Reshaping a minibinder against a sugar transporter subunit

We start with a helical minibinder of 88 residues, which lays its second helix along the helices of PTS lactose/cellobiose transporter subunit IIA from Lachnospiraceae. Every structure and every change in binding we discuss is a prediction, and none has been measured.

The target sequence: MDETVIINIIVCAGEANSYLQQAFLETSTGDFNVVEELLTKANESLEKAHQAQTELLQAEARGEQAEISLLMVHAQDHLMNVMLSKQLIIHLISMQKEINELRGKLL

The starting design: SELEELERAVEEDVEEIVESGDYSFDARMLLEQFAFALLLRIRYEEDPEETERAYRRAIRILAPFVPEAAAALLERLERFLRERRRRQ

Predicted structure:
Amino acid sequence: MDETVIINIIVCAGEANSYLQQAFLETSTGDFNVVEELLTKANESLEKAHQAQTELLQAEARGEQAEISLLMVHAQDHLMNVMLSKQLIIHLISMQKEINELRGKLL
Amino acid sequence: SELEELERAVEEDVEEIVESGDYSFDARMLLEQFAFALLLRIRYEEDPEETERAYRRAIRILAPFVPEAAAALLERLERFLRERRRRQ
């Protein structure tokens, strides 16, 4: 089993999660150009994680992996959690945009 | 059980994606993860009928966008079925 591919999934998913959290935190300042930049970086990190996942899937399909490790299971769970986090954070950013707009009208 | 109900709900989402043919980035990611789980199940499944179902399902899911993996799985399924017949 190629641990480098598994580690790349974990690292790239973690990077994406960090960018997603930063993007949400930046919504309170109202500078959505920065929010968009961070979301783009998160998506780039997720593309790298997806590429590594596809390599792992193809190797598994060919029967080229001898054993399953706890690290491999963790990597799959981590990537799925980050994908869910992305969906939630996108909705939270949309809600924060609405809140910021309403606050501007009240002032 | 609650786990079986969750698995059924995920399977319904997977089937909807496959039937619609809508392969967005998020949809492909979900399909690959579900197929990978099926492949891991194949390693540990003792029921030959469940093993065959997992192979066929993974092949169907992957064929539209990871055809090389689907082809490799088909070859493995054919070997599995030949070995199963010898034991009968």
């Amino acid at each position: 089993m190629d641990e480098t591919v598994i580690i790349n999934i974990i690292v790239c998913a973690g990077e994406a999660n960090s960018y997603l959290q930063q993007a949400f935190l930046e919504t309170s300042t109202g500078d959505f150009n920065v929010v968009e930049e961070l979301l783009t970086k998160a998506n780039e990190s997720l593309e790298k994680a997806h590429q590594a996942q596809t390599e792992l899937l193809q190797a598994e399909a060919r029967g080229e992996q001898a054993e399953i490790s706890l690290l491999m299971v963790h990597a799959q769970d981590h990537l799925m959690n980050v994908m869910l986090s992305k969906q939630l954070i996108i909705h939270l950013i949309s809600m924060q945009k609405e809140i910021n707009e309403l606050r501007g009208k009240l002032l | 059980s609650e786990l079986e109900e969750l698995e059924r709900a995920v399977e319904e989402d997977v089937e909807e994606i496959v039937e619609s043919g809508d392969y967005s980035f998020d949809a492909r990611m979900l399909l690959e993860q579900f197929a990978f789980a099926l492949l891991l199940r194949i390693r540990y499944e003792e029921d030959p009928e469940e093993t065959e179902r997992a192979y066929r399902r993974a092949i169907r899911i992957l064929a539209p966008f990871v055809p090389e993996a689907a082809a490799a799985l088909l070859e493995r399924l054919e070997r599995f079925l030949r070995e199963r017949r010898r034991r009968q």

At one end of that helix, the binder's Phe25, Asp26 and Met29 gather around the target's Met83. In the middle, its Phe36 lies against the target's Leu56, Leu57 and Met72, and at the far end its Arg43 pairs with the target's Glu60. We compare each trial with the best design so far, the template, and every mutation is in the binder.

The first trial combines p.Phe36Ser and p.Arg76Gln, and scores far below the template. No reliable complex emerges, so we can only reason from the old contacts. Serine probably cannot fill the space the ring occupied, and glutamine may not reach the backbone of the target's Glu60 and Ala61, where arginine made hydrogen bonds.

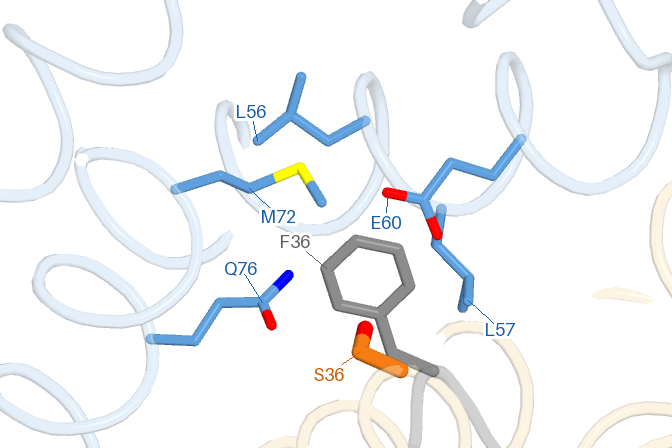
Here is p.Phe36Ser beside target Leu56, Leu57 and Met72, with the old side chain gray, the new one orange and the target's residues blue. The close-ups each come from a single predicted structure, whose polar contacts are dashed; some don't hold up in repeat predictions, and the text doesn't count them.

Next, p.Gln33Glu with p.Leu62Phe is predicted to impair binding severely, leaving the placement uncertain. Position 33 rested on the target's Met80, an unlikely partner for a charge, while phenylalanine may be too bulky where leucine met the target's Leu57.

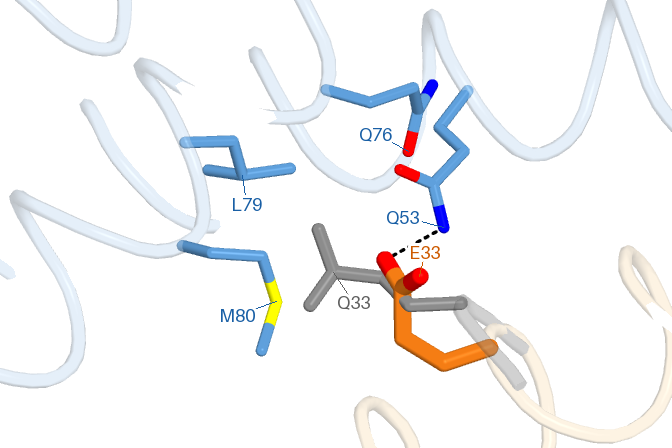
This is p.Gln33Glu among target Gln76, Leu79 and Met80.

Trial three, p.Met29Phe with p.Arg43His, scores below the template, again without a trustworthy pose. A rigid ring replaces the flexible methionine against the target's His50, Leu79 and Met83. Histidine, shorter than arginine and mostly neutral, would be unlikely to keep the salt bridge to the target's Glu60.

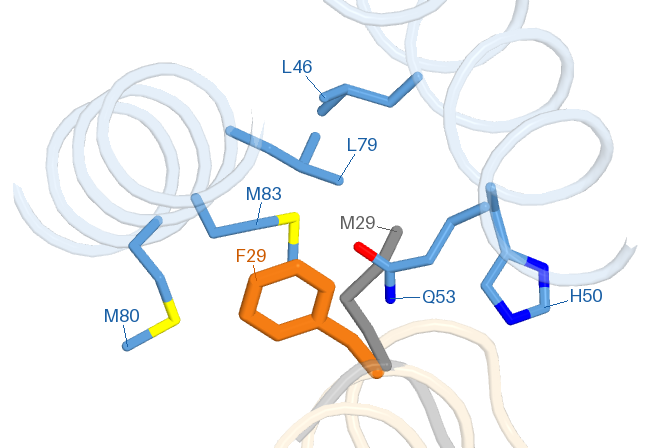
We see p.Met29Phe near target His50, Leu79 and Met83.

With p.Leu40Lys and p.Leu73Trp, the design falls far below the template and finds no clear position. The leucines touched the target's Ile68 and Ala61, respectively. Charge at the first small nonpolar contact, or bulk at the second, could be responsible.

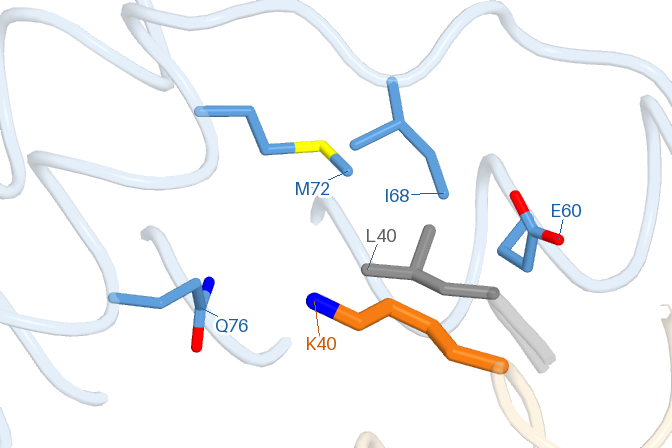
The view shows p.Leu40Lys with target Ile68 and Met72.

Trial five joins p.Asp26Pro, p.Arg43Trp and p.Arg76Gln, and is predicted to impair binding greatly. Its pose is unresolved, but the chemistry rules out the old salt bridges to the target's Lys86 and Glu60, and proline may disturb the helix.

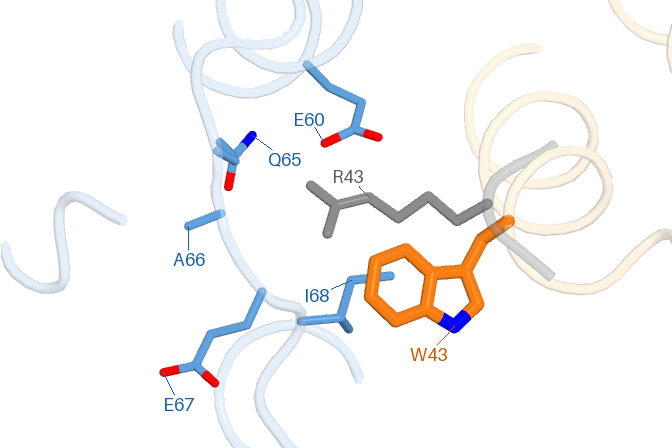
Laid onto the template's pose, p.Arg43Trp appears beside target Glu60 and Ile68.

The pair p.Glu32Gln and p.Leu39Asp scores far lower than the template, with no dependable geometry. Glutamate made hydrogen bonds to the target's His50 and Thr54, which an amide might preserve. Aspartate, however, brings negative charge to where leucine touched the target's Glu60, so repulsion is plausible.

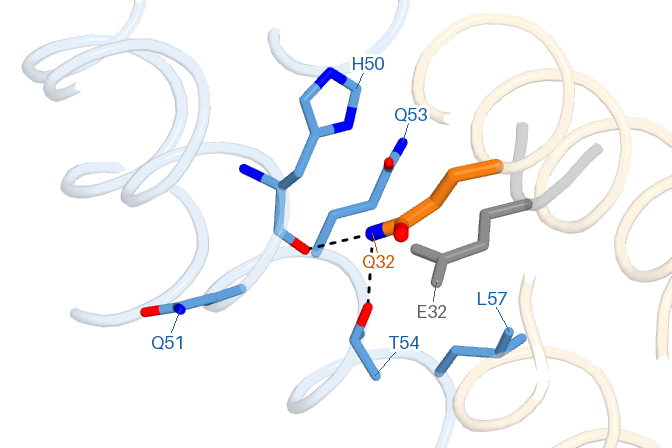
Target His50, Thr54 and Leu57 surround p.Glu32Gln.

In trial seven, p.Gln33Ile, p.Arg43Trp and p.Arg76Gln together score far below the template. The complex is too uncertain to read. Isoleucine is a reasonable chemical match for the target's Met80, but both arginines that held the region around the target's Glu60 are gone.

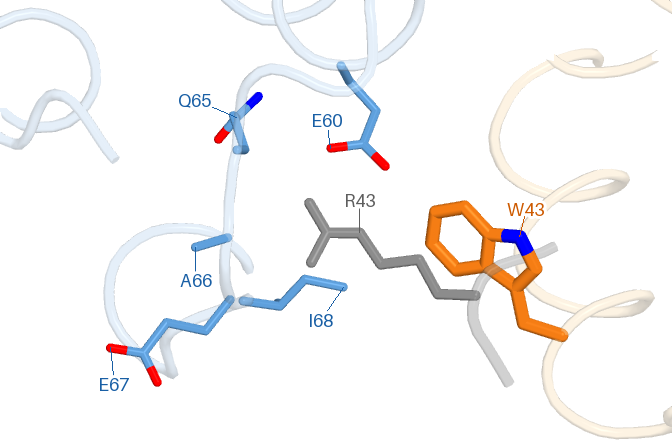
Here p.Arg43Trp is placed on the template's pose, near target Glu60, Gln65 and Ile68.

Then come p.Arg28Ile and p.Gln33Asp, predicted to impair binding sharply, and no settled pose results. The arginine had no persistent target contact, so contacts say little about its removal. Aspartate, like glutamate earlier, may be unwelcome beside the target's Met80.

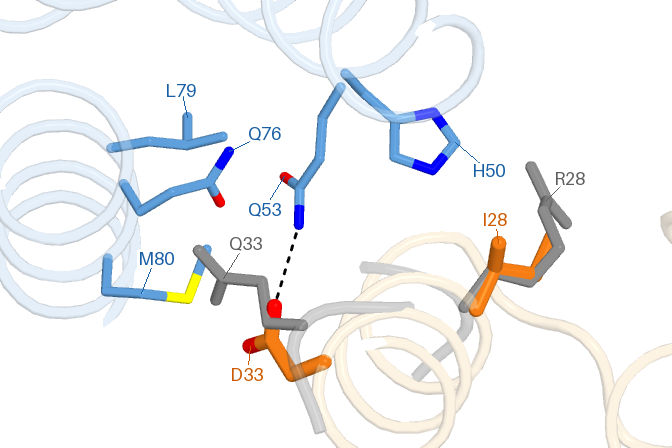
Both p.Gln33Asp and p.Arg28Ile are drawn with target His50, Leu79 and Met80.

Trial nine brings p.Val10Arg, p.Gln33Ile and p.Ala72Asp, and scores far above the template. Where glutamine touched the target's Met80, isoleucine also reaches its Leu79. That same methionine gains contacts from the binder's Leu30 and new Arg10, whose valine predecessor had no steady partner. Aspartate keeps alanine's contacts with the target's Ala61 and Arg62, while the binder's Arg43 shifts its backbone hydrogen bond from the target's Gln65 to Ala66. Better burial of the methionine is a likely explanation, though we cannot credit any one mutation. All three enter the template.

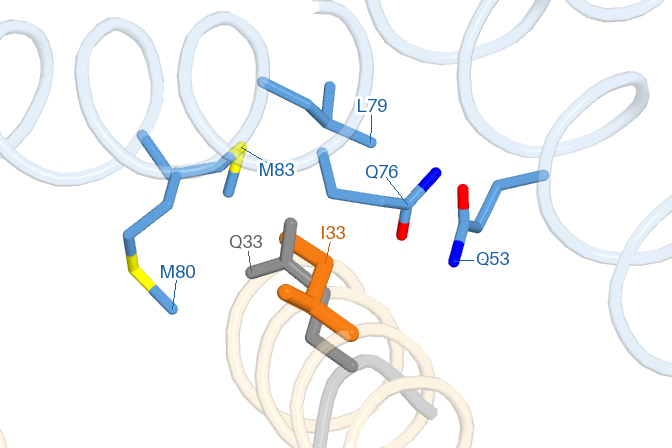
We look at p.Gln33Ile next to target Leu79, Met80 and Met83.

On this new template, p.Met29Ser with p.Ile33Ser is predicted to impair binding greatly. Ser29 only grazes the target's His50, Leu79 and Met83, where methionine sat firmly. Ser33 gains hydrogen bonds to the target's Gln76 but loses its Leu79. Those bonds apparently cannot repay the lost nonpolar contact.

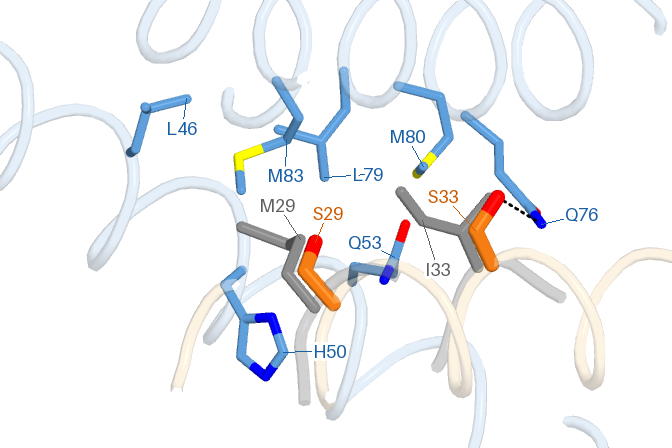
This view has p.Met29Ser and p.Ile33Ser facing target Gln76, Leu79 and Met83.

Trial eleven, with p.Ile33Val, p.Leu40Tyr and p.Arg43Leu, scores far below the template and has no credible pose. Valine offers less to the target's Leu79 and Met80, tyrosine may crowd its Ile68, and leucine cannot form the salt bridge to its Glu60.

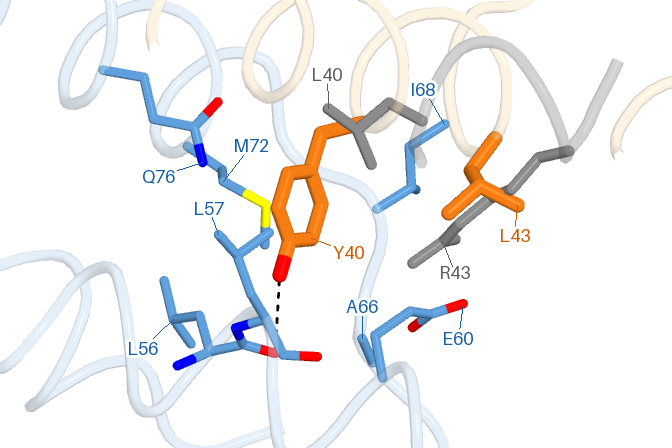
Shown are p.Leu40Tyr and p.Arg43Leu with target Glu60, Ala66 and Ile68.

Combining p.Met29Phe, p.Ile33Asn and p.Val66Ala also lands far below the template. Phenylalanine keeps methionine's partners and adds the target's Leu46, Ala49 and Gln53. But asparagine trades the target's Leu79 for a hydrogen bond to its Gln76, and alanine loses valine's contact with its Gln58. Either those losses outweigh the ring's wider reach, or the ring itself fits poorly.

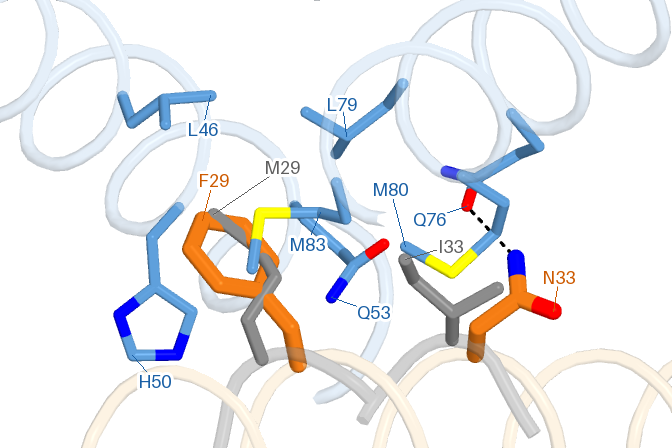
Here p.Met29Phe and p.Ile33Asn sit near target His50, Gln76 and Leu79.

Trial thirteen pairs p.Leu3Ile with p.Ala37Leu and is predicted to improve binding. Neither original residue had a lasting target contact. Now Leu37 rests against the target's Gln76, and Ile3 brushes its Val73. The binder's Glu32 adds a hydrogen bond to the backbone of the target's Thr54, although its Leu30 leaves the target's Met80. Leucine filling a gap may explain the gain, but it is not tested alone. Both mutations join the template.

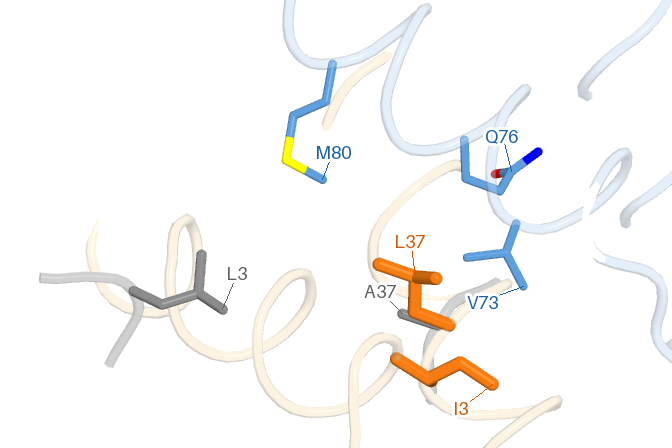
The close-up shows p.Ala37Leu and p.Leu3Ile with target Val73, Gln76 and Met80.

Next, p.Met29Leu, p.Glu32Ser and p.Ala69Thr score far below the updated template, with the arrangement left in doubt. Serine is probably too short for glutamate's hydrogen bonds to the target's His50 and Thr54. Leucine changes the shape against the target's Met83, and threonine adds bulk where alanine skimmed its Ala61.

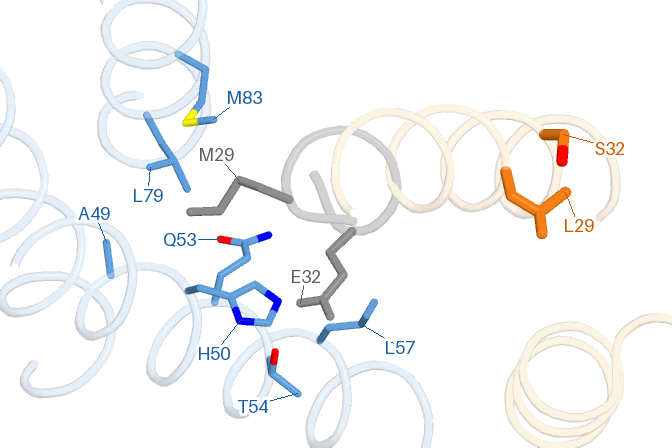
On the template's pose, p.Glu32Ser and p.Met29Leu lie beside target His50, Thr54 and Met83.

Trial fifteen, p.Asp26Tyr with p.Glu32Asp and p.Ile33Val, is predicted to impair binding heavily and yields no convincing complex. Tyrosine removes the charge that paired with the target's Lys86. The other two mutations keep their chemistry but shorten the side chain, perhaps falling short of the target's His50 and Leu79.

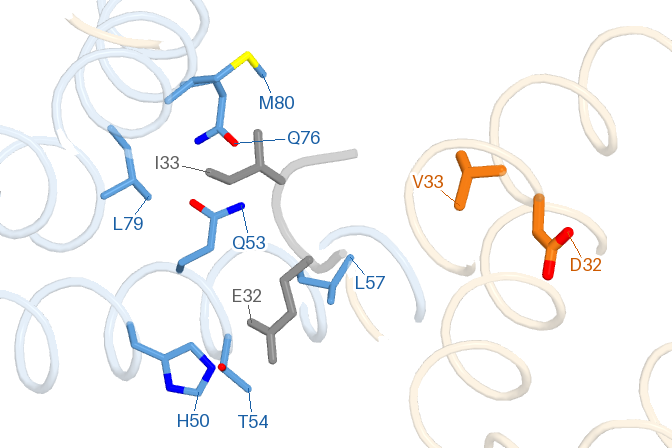
Overlaid on the template's pose are p.Glu32Asp and p.Ile33Val, with target His50, Thr54 and Leu79.

With p.Asp26Val, p.Met29Tyr and p.Ile33Leu, we again score far below the template and cannot trust the pose. The salt bridge to the target's Lys86 is no longer possible, and both side chains that met its Leu79 change shape, which may spoil the fit.

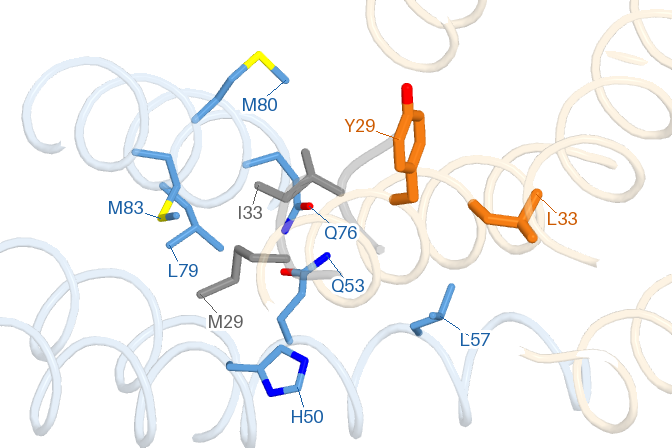
Set on the template's pose, p.Met29Tyr and p.Ile33Leu face target His50, Leu79 and Met80.

Trial seventeen makes p.Ile3Val and p.Ile33Val, and the design scores far below the template. Val33 still meets the target's Leu79 and Met80. Val3 loses a faint touch on the target's Val73, and the binder's Glu32 loses its bond to the backbone of the target's Thr54. These small changes do not readily explain so large a drop.

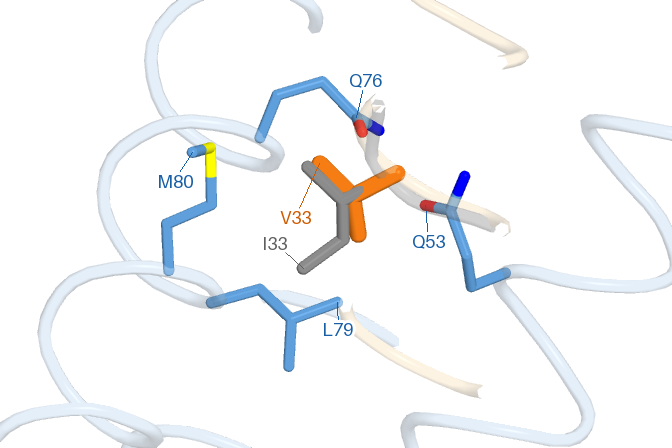
We see p.Ile33Val beside target Leu79 and Met80.

Together, p.Phe25Tyr, p.Glu32Leu and p.Phe36Tyr are predicted to impair binding severely. Tyr25 keeps the target's Glu47 but loses its Leu46 and His50. Leu32 still touches the target's Leu57 but gives up glutamate's hydrogen bonds, and Tyr36 loses the target's Met72. The added hydroxyls may suit these sites poorly, though the missing bonds could matter as much.

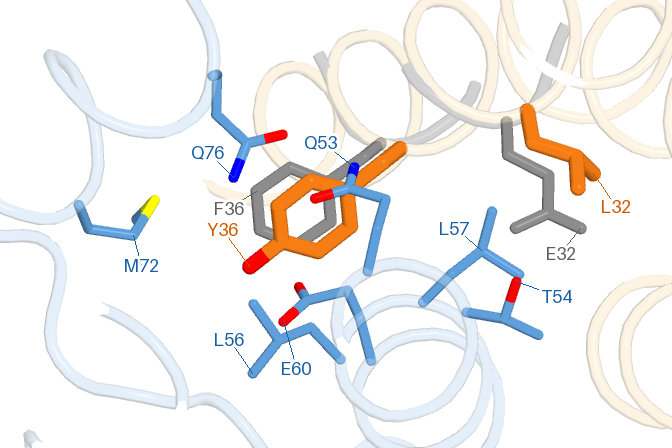
Drawn here are p.Phe36Tyr and p.Glu32Leu with target Thr54, Leu57 and Met72.

Trial nineteen, p.Asp26Gln with p.Leu73Ile, scores far below the template. Glutamine loses the salt bridge and only brushes the target's Met83 and Lys86, while isoleucine draws back from its Ala61. The binder's Glu32 also loosens from the target's Thr54, suggesting that the disturbance spreads along the interface.

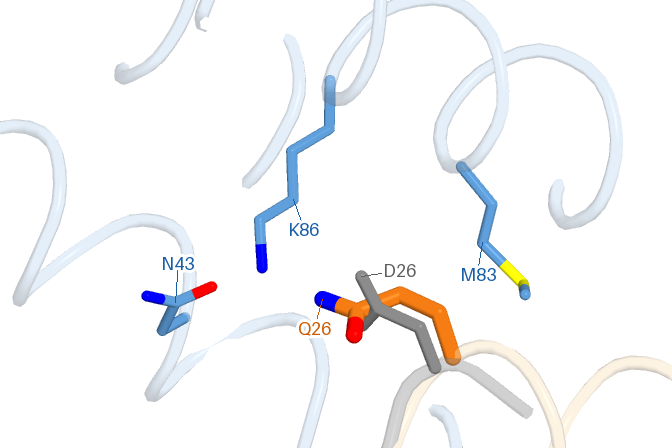
This is p.Asp26Gln near target Met83 and Lys86.

The best design is therefore the one from trial thirteen. It carries p.Leu3Ile, p.Val10Arg, p.Gln33Ile, p.Ala37Leu and p.Ala72Asp, scores far above the start, and has a confidently predicted interface.

Its sequence: SEIEELERAREEDVEEIVESGDYSFDARMLLEIFAFLLLLRIRYEEDPEETERAYRRAIRILAPFVPEAAADLLERLERFLRERRRRQ

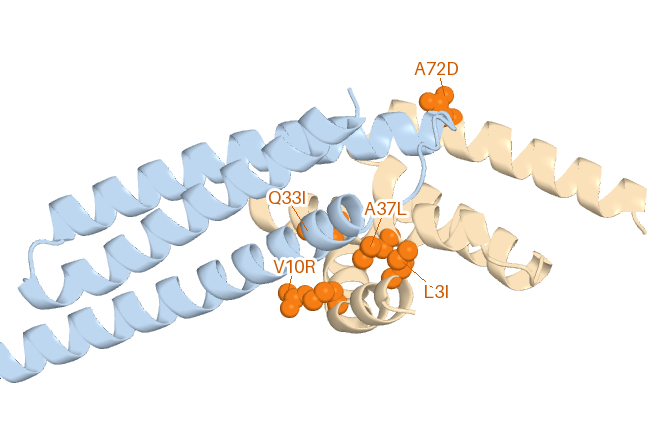
The whole final complex shows the target in pale blue and the binder in pale orange, with side chains that differ from the start as orange spheres.

So what does this target want? Since the mutations always come in groups, our answers for single positions are inferences. The predictions favor well-fitted nonpolar side chains along the binder's second helix: Phe25 against the target's Leu46 and His50, Met29 and Ile33 over its Leu79, Phe36 against its Leu56, Leu57 and Met72, and leucines at 37, 39 and 40 by its Gln76, Ala61 and Ile68. From the first helix, Arg10 helps cover the target's Met80.

Around that core, they favor long or charged polar partners: Asp26 for the target's Lys86, Glu32 for its His50 and Thr54, and Arg43 and Arg76 for its Glu60 and the nearby backbone. They argue against removing those charges, putting small polar or acidic residues in the core, or assuming that a similar side chain will do. The favored designs keep the existing anchors and add nonpolar contact around the target's Gln76, Leu79 and Met80.